Target, a CheW-like domain-containing protein from unclassified Nitrosomonadales (possibly just one domain of it): MAESNAWILDFGQHFTAAVGAREVLHLLDVHSTFLVPCTPKYCNSVVAWRDRLLPVMDMASRLGGMTQQAKFIAVVGYQQRRGEYPQFGALLLSSPPLQATVNDEQACKLPENAQVWNGLAMACFDFHGEAVPVLDINRLFNTAPISA

Starting nanobody (VHH): EVQLLESGGGLVQPGGSLRLSCAASGRALSEYSIGWFRQAPGKGREFVATITSRRDITYYGDSVKGRFTISRDNSKNTAYLQMNSLRAEDTAVYYCAAKYGLNIRRDSESSYAYWGQGTQVTVSS

The site combines strand residues, including D10, F15, T16, D126, E130 and A131, with loops around H14 and N113 and a helix carrying W117. The starting nanobody meets the acidic residues with basic ones: R54 and R55 pair with target D126, K99 with E130, and R105 with D10. Its CDR3 loop also supplies hydrophobic packing through L102 and I104. Residues are numbered sequentially along each chain, without an antibody numbering scheme.

All structures and binding outcomes here are computer predictions, not measurements. Each design is built on, and compared with, the best one so far, called the incumbent.

## Positions 32 and 101

What happens when Y32N in CDR1 is combined with G101H in CDR3? Predicted binding stays about the same. Residue 32 only grazes target N113 in either form. H101 packs against target H14 and F15 but loses glycine's backbone hydrogen bond to A131. Nearby, the binder gains hydrogen bonds to T16 and H14, while its I104 leaves target L98. These changes may cancel out, and the starting design remains the incumbent.

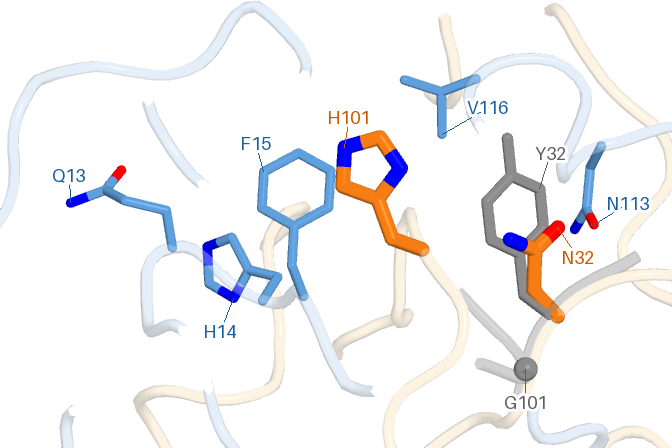
Y32N/G101H near target H14, F15 and N113, with the old binder laid onto the new pose, old side chains in gray, new ones in orange and target residues in blue. Each close-up shows one of several predicted models, with close polar atoms joined by dashes; the description keeps to bonds found in a majority of the models.

## Leucine to tyrosine at 102

How does CDR3 take L102Y? The substitution is predicted to strengthen binding. Leucine rests on target P111, A114 and A131. Tyrosine keeps A114, reaches F15, W117 and P133, and makes a backbone hydrogen bond with A131. A broad ring plausibly suits this patch of aromatic and proline side chains better than leucine does. Binder S53 and N103 also pick up contacts with E130 and H14, respectively, and L102Y is carried forward.

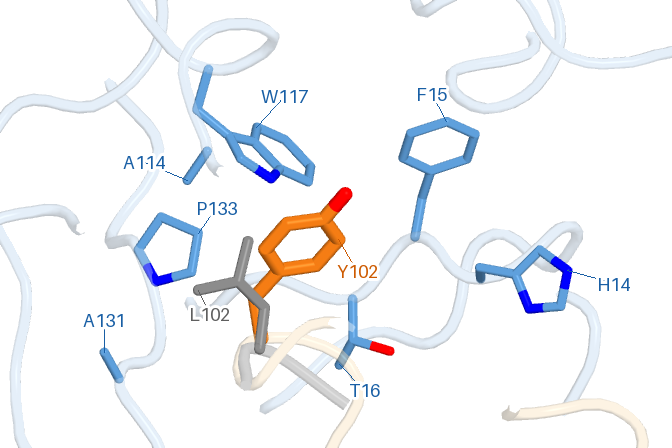
L102Y among target F15, A114, W117, A131 and P133.

## Two hydroxyls

What if two tyrosines lose their hydroxyls, as in Y59F/Y102F? The prediction is essentially unchanged. CDR2 residue 59 hardly meets target H128 before or after. F102 keeps the packing on F15, A114, W117 and P133 and adds H14, though the backbone bond with A131 goes. This suggests that the ring matters more than the hydroxyl at 102. The incumbent keeps both tyrosines.

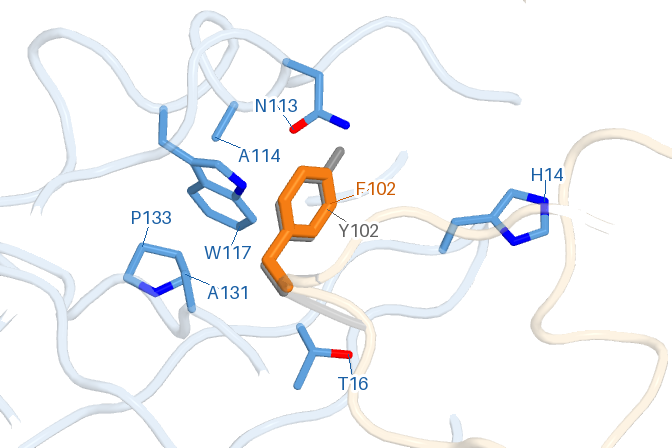
Y102F beside target H14, A114, W117 and P133.

## Positions 52 and 57

What does T52E/I57V do in CDR2? It brings a large predicted loss, and the nanobody can no longer be placed on the target with confidence. In the incumbent, T52 packs against target G129 and E130, while I57 just brushes H128 and G129. A glutamate next to E130 could be repelled, but without a reliable pose or separate substitutions, that remains a guess.

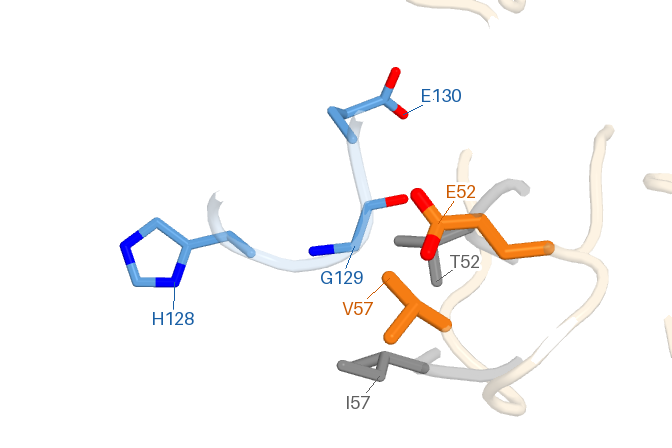
T52E/I57V with target H128, G129 and E130.

## Serine to tyrosine at 53

Does S53Y change how CDR2 holds the target? It does, with a predicted gain. Serine's hydrogen bond to target E130 gives way to tyrosine packing on P111 and A131, both of which the original L102 used to touch. The ring seems to cover nonpolar surface that serine is too short to reach.

In CDR3, G101 makes a backbone hydrogen bond with A131, and I104 packs against and hydrogen-bonds to T16. Binder E31 stops packing on N113. The design, now S53Y/L102Y, becomes the incumbent.

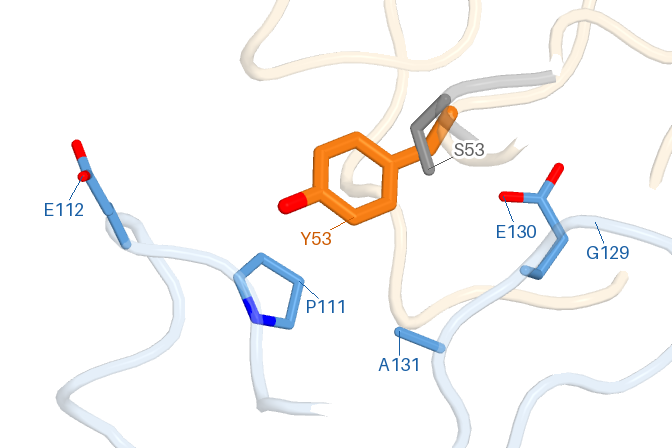
S53Y next to target P111, E130 and A131.

## Tryptophan at 102

What comes of a larger ring, Y102W? Neither a gain nor a loss is predicted. Tryptophan keeps tyrosine's contacts, extends to target N113 and V116, and hydrogen-bonds to the H14 backbone. However, binder Y100 comes off N113 and N103 comes off H14. The larger ring may simply take over surface from its neighbours, and Y102 stays.

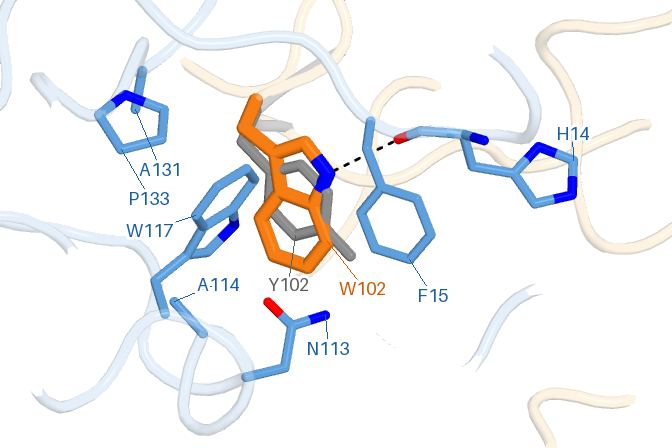
Y102W among target H14, F15, N113, A114, W117 and P133.

## Glutamate at 113

How does A113E, near the end of the binder's CDR3, fare? It is predicted to weaken binding. Alanine packs on target H14, and glutamate keeps that contact while adding a hydrogen bond to it. The contacts alone do not explain the loss. One possibility is that the bond fails to repay the cost of drawing a charged group out of water.

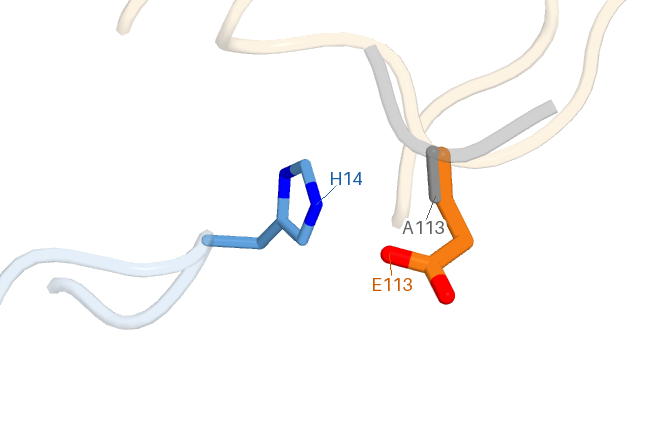
Binder substitution A113E beside target H14.

## Arginine to tryptophan at 105

What is the effect of R105W in CDR3? The result is a predicted loss. Arginine both packs against target D10 and forms a salt bridge with it, whereas tryptophan can only pack. Binder Y102 and I104 also lose their hold on T16. The positive charge probably matters both for pairing with D10 and for keeping the adjacent loop seated.

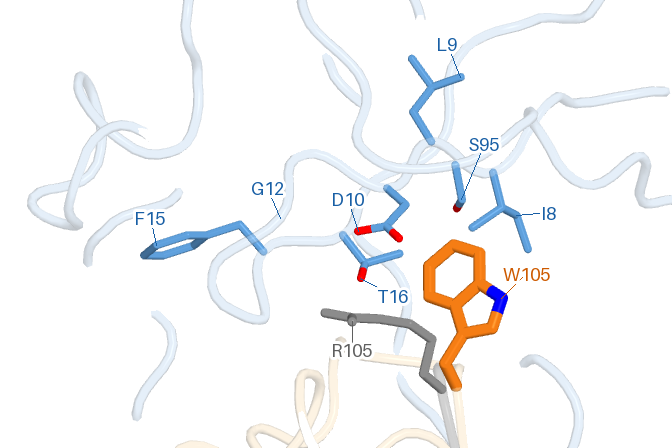
R105W near target D10, T16 and S95.

## Tyrosine to isoleucine at 112

What follows from Y112I in the binder's CDR3? Predicted binding falls sharply, with no trustworthy pose remaining. Y112 has only a glancing contact with target H14, so direct contacts cannot account for this. The tyrosine may instead support the shape of the loop.

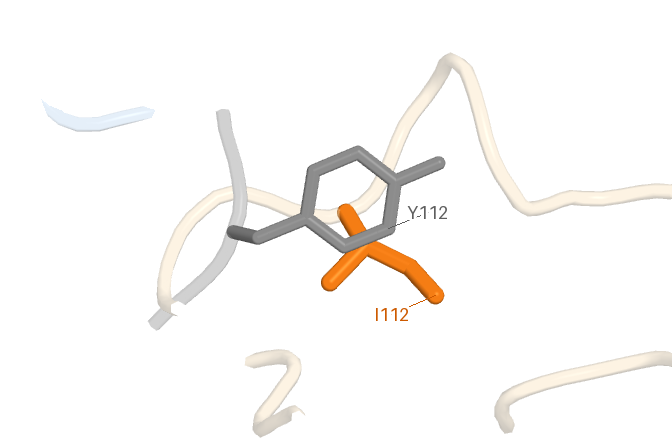
Y112I, with no target residue close enough to be drawn.

## Positions 52 and 55

How does CDR2 respond to T52Y/R55N? The pair is predicted to weaken binding greatly. Y52 retains threonine's packing on target G129 and E130 and adds H128, but N55 cannot replace arginine's salt bridge with D126. Binder R54 also stops packing on D126, I57 leaves H128, and CDR3 rearranges some contacts. The missing charge is a likely contributor, though bulk at 52 could be too.

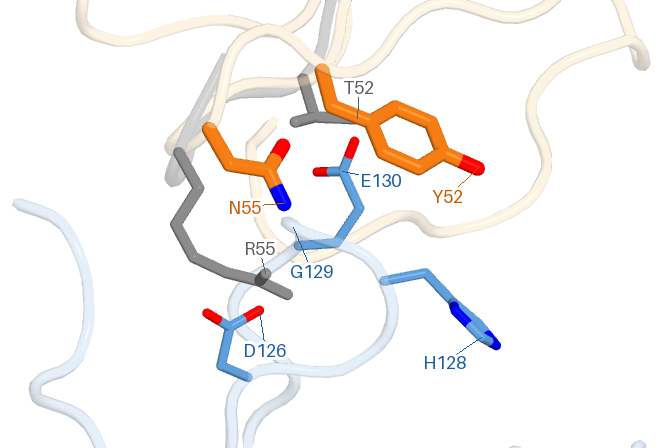
T52Y/R55N facing target D126, H128, G129 and E130.

## Glutamine at 100

What does Y100Q do in CDR3? This is a predicted loss. Tyrosine packs against target N113, and glutamine replaces that packing with a hydrogen bond to the same residue. An amide pair is chemically reasonable, but it competes with water and is apparently worth less here than the ring.

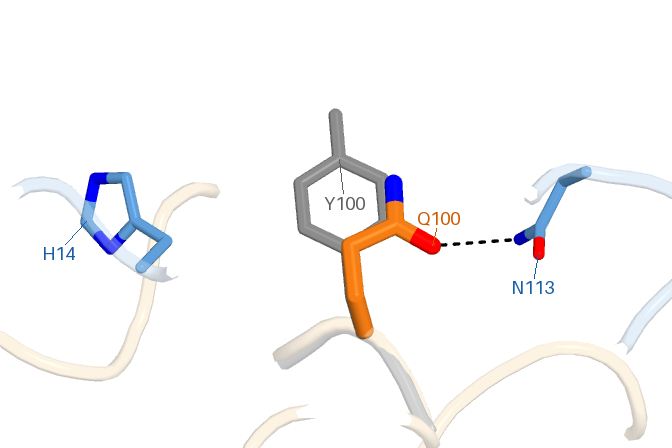
Y100Q near target H14 and N113.

## Leucine at 101

How does the loop handle G101L? A large loss in binding is predicted. Leucine packs on target P111, but glycine's backbone hydrogen bond with A131 disappears. Binder Y102 also leaves F15, I104 loses its bond to T16, and I57 leaves H128. Leucine appears to unsettle the loop. Size alone is an unlikely explanation, since histidine was tolerated here in an earlier background, alongside Y32N.

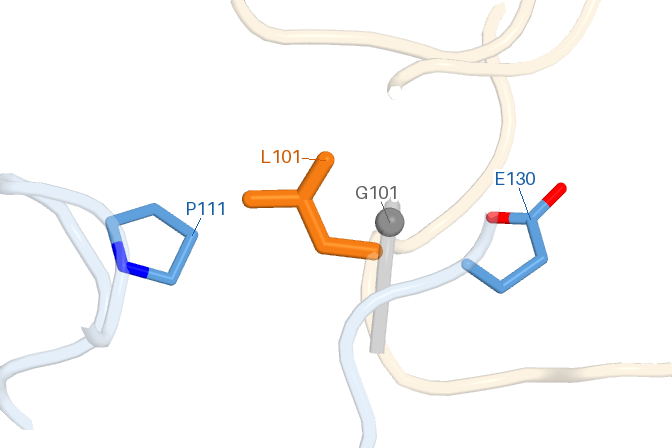
G101L beside target P111 and E130.

## Isoleucine to glutamate at 104

What happens with I104E in CDR3? Binding is predicted to weaken drastically. Isoleucine packs against target I8, T16 and F127 and has a backbone hydrogen bond to T16. Glutamate gives all of this up and rests on L98. The binder's G101 bond with A131 and Y102 packing on F15 go too, while CDR1 gains contacts with N113. A charge is probably unwelcome on this largely hydrophobic patch, and the pose shifts.

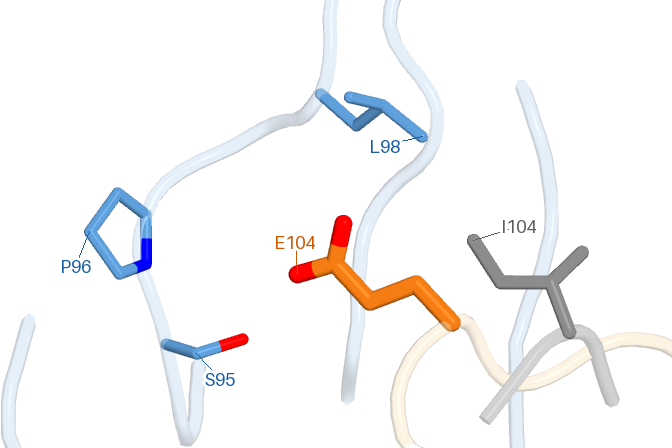
I104E near target S95, P96 and L98, with the old binder laid onto the new pose.

## Positions 32 and 102

Where does Y32K/Y102P lead? It leads to a steep predicted loss. Like tyrosine, K32 scarcely touches target N113. P102 packs on T16, A131 and V132, abandoning the patch formed by F15, A114, W117 and P133. Backbone hydrogen bonds from binder residues 101, 102 and 104 disappear, and binder E31 comes close to the like-charged E112. Losing the ring at 102 is a plausible cause, but the lysine's share is unknown.

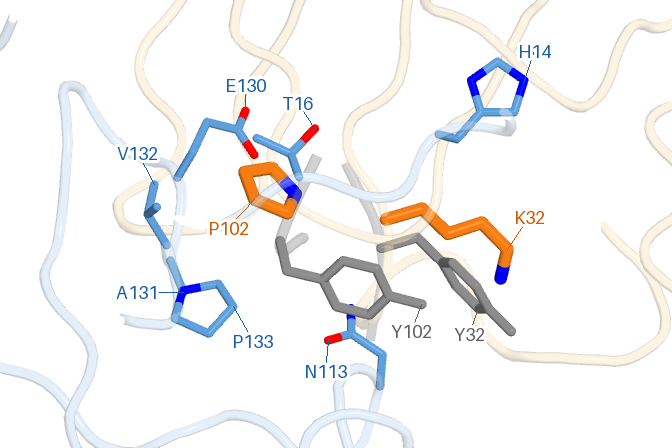
Y32K/Y102P with target T16, N113, A131, V132 and P133.

## Positions 53 and 100

What does Y53G/Y100M do across CDR2 and CDR3? Together they are predicted to weaken binding. Glycine has no side chain to cover target P111 and A131, while methionine keeps tyrosine's packing on N113. Binder Y102 and I104 lose their contacts with T16. The result fits the earlier gain from S53Y, although M100 may also contribute.

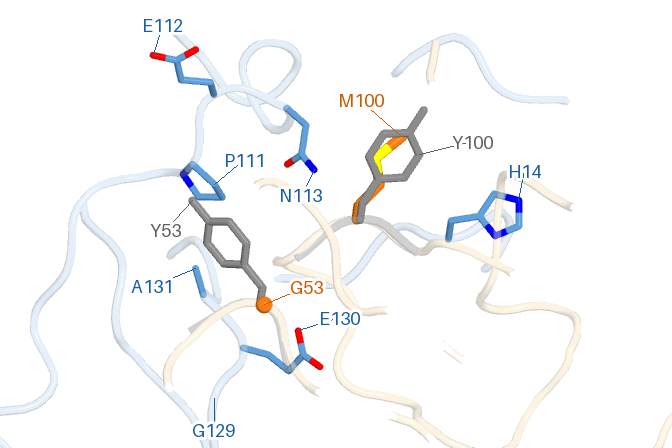
Y53G/Y100M near target P111, N113 and A131.

## Tryptophan at 32

Does Y32W make a difference in CDR1? The predicted outcome is level with the incumbent. Tryptophan, like tyrosine, only skims target N113, so its extra surface seems to go unused. Binder E31 moves near target E112 without an evident penalty, and Y32 is kept.

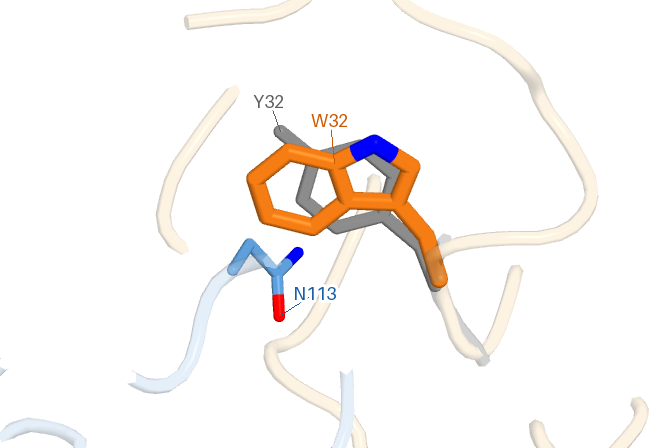
Y32W beside target N113.

## Positions 101 and 103

How does CDR3 fare with G101P/N103Y? The pair gives a predicted gain. Proline keeps glycine's backbone hydrogen bond with target A131 and adds packing on P111 and N113. Where N103 packs only on H14, tyrosine spans D10, H14, F15 and T16 and hydrogen-bonds to D10. Binder Y53 gains a backbone bond with G129, while R54 leaves A131 and Y100 leaves N113.

Proline may stiffen the loop in a useful shape while tyrosine covers more surface, but neither is tested alone. Both are carried forward in the new incumbent.

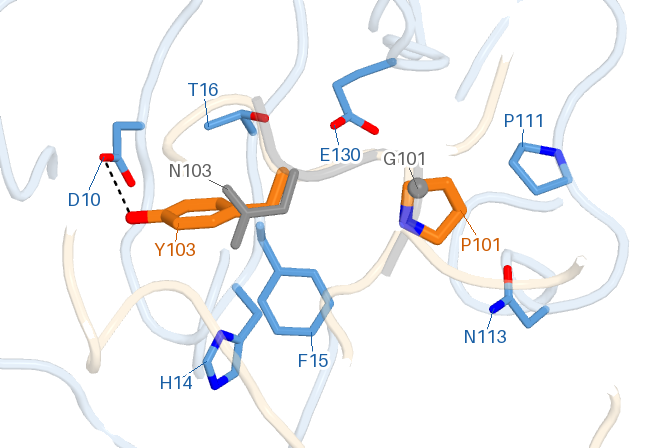
G101P/N103Y among target D10, H14, F15, T16, P111 and N113.

## Leucine at 32

What is the effect of Y32L in CDR1? It is predicted to weaken binding. Residue 32 remains at the fringe of target N113, yet binder I104 loses its packing on T16. The local contacts offer no explanation, and the effect may be indirect. The incumbent keeps Y32.

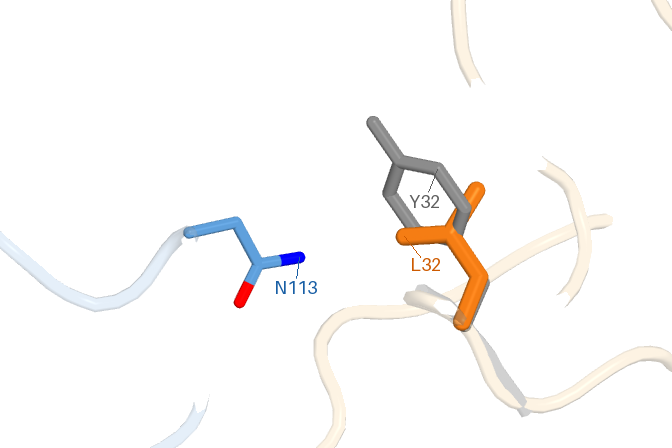
Y32L beside target N113.

## The resulting design

The best design carries S53Y/G101P/L102Y/N103Y. It has a confidently modelled interface and a large predicted gain over the start.

Its sequence: EVQLLESGGGLVQPGGSLRLSCAASGRALSEYSIGWFRQAPGKGREFVATITYRRDITYYGDSVKGRFTISRDNSKNTAYLQMNSLRAEDTAVYYCAAKYPYYIRRDSESSYAYWGQGTQVTVSS

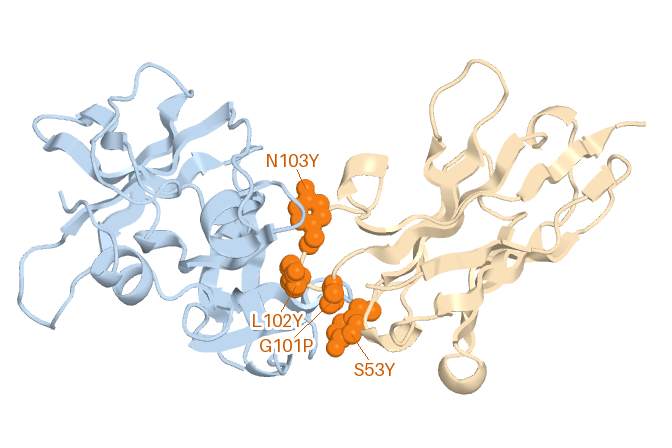
The final complex, with the target in pale blue, the binder in pale orange and the side chains that differ from the start as orange spheres.

## What this target wants

The predictions favor broad ring packing from a well-seated CDR3. Binder position 102 wants an aromatic against target F15, A114, W117 and P133, with tyrosine, phenylalanine and tryptophan performing similarly. Position 104 favors hydrophobic isoleucine against I8, T16 and F127. Proline at 101 and tyrosine at 103 are favored as a pair, and in CDR2, tyrosine at 53 covers P111 and A131.

Around this core, the favored design keeps basic side chains opposite the target's acids: R54 and R55 at D126, K99 at E130, and R105 at D10. Only R105 is tested by a single substitution. Backbone hydrogen bonds to A131 and T16 also look worth preserving, since several weaker designs lose them.

The predictions argue against glutamate at binder positions 104 and 113, leucine at 101 and glutamine at 100; an added hydrogen bond does not guarantee a gain. T52 is best left alone, although both losses involving it include a second substitution. They also favor keeping Y112 and an aromatic at 32, even though these residues make little contact with the target.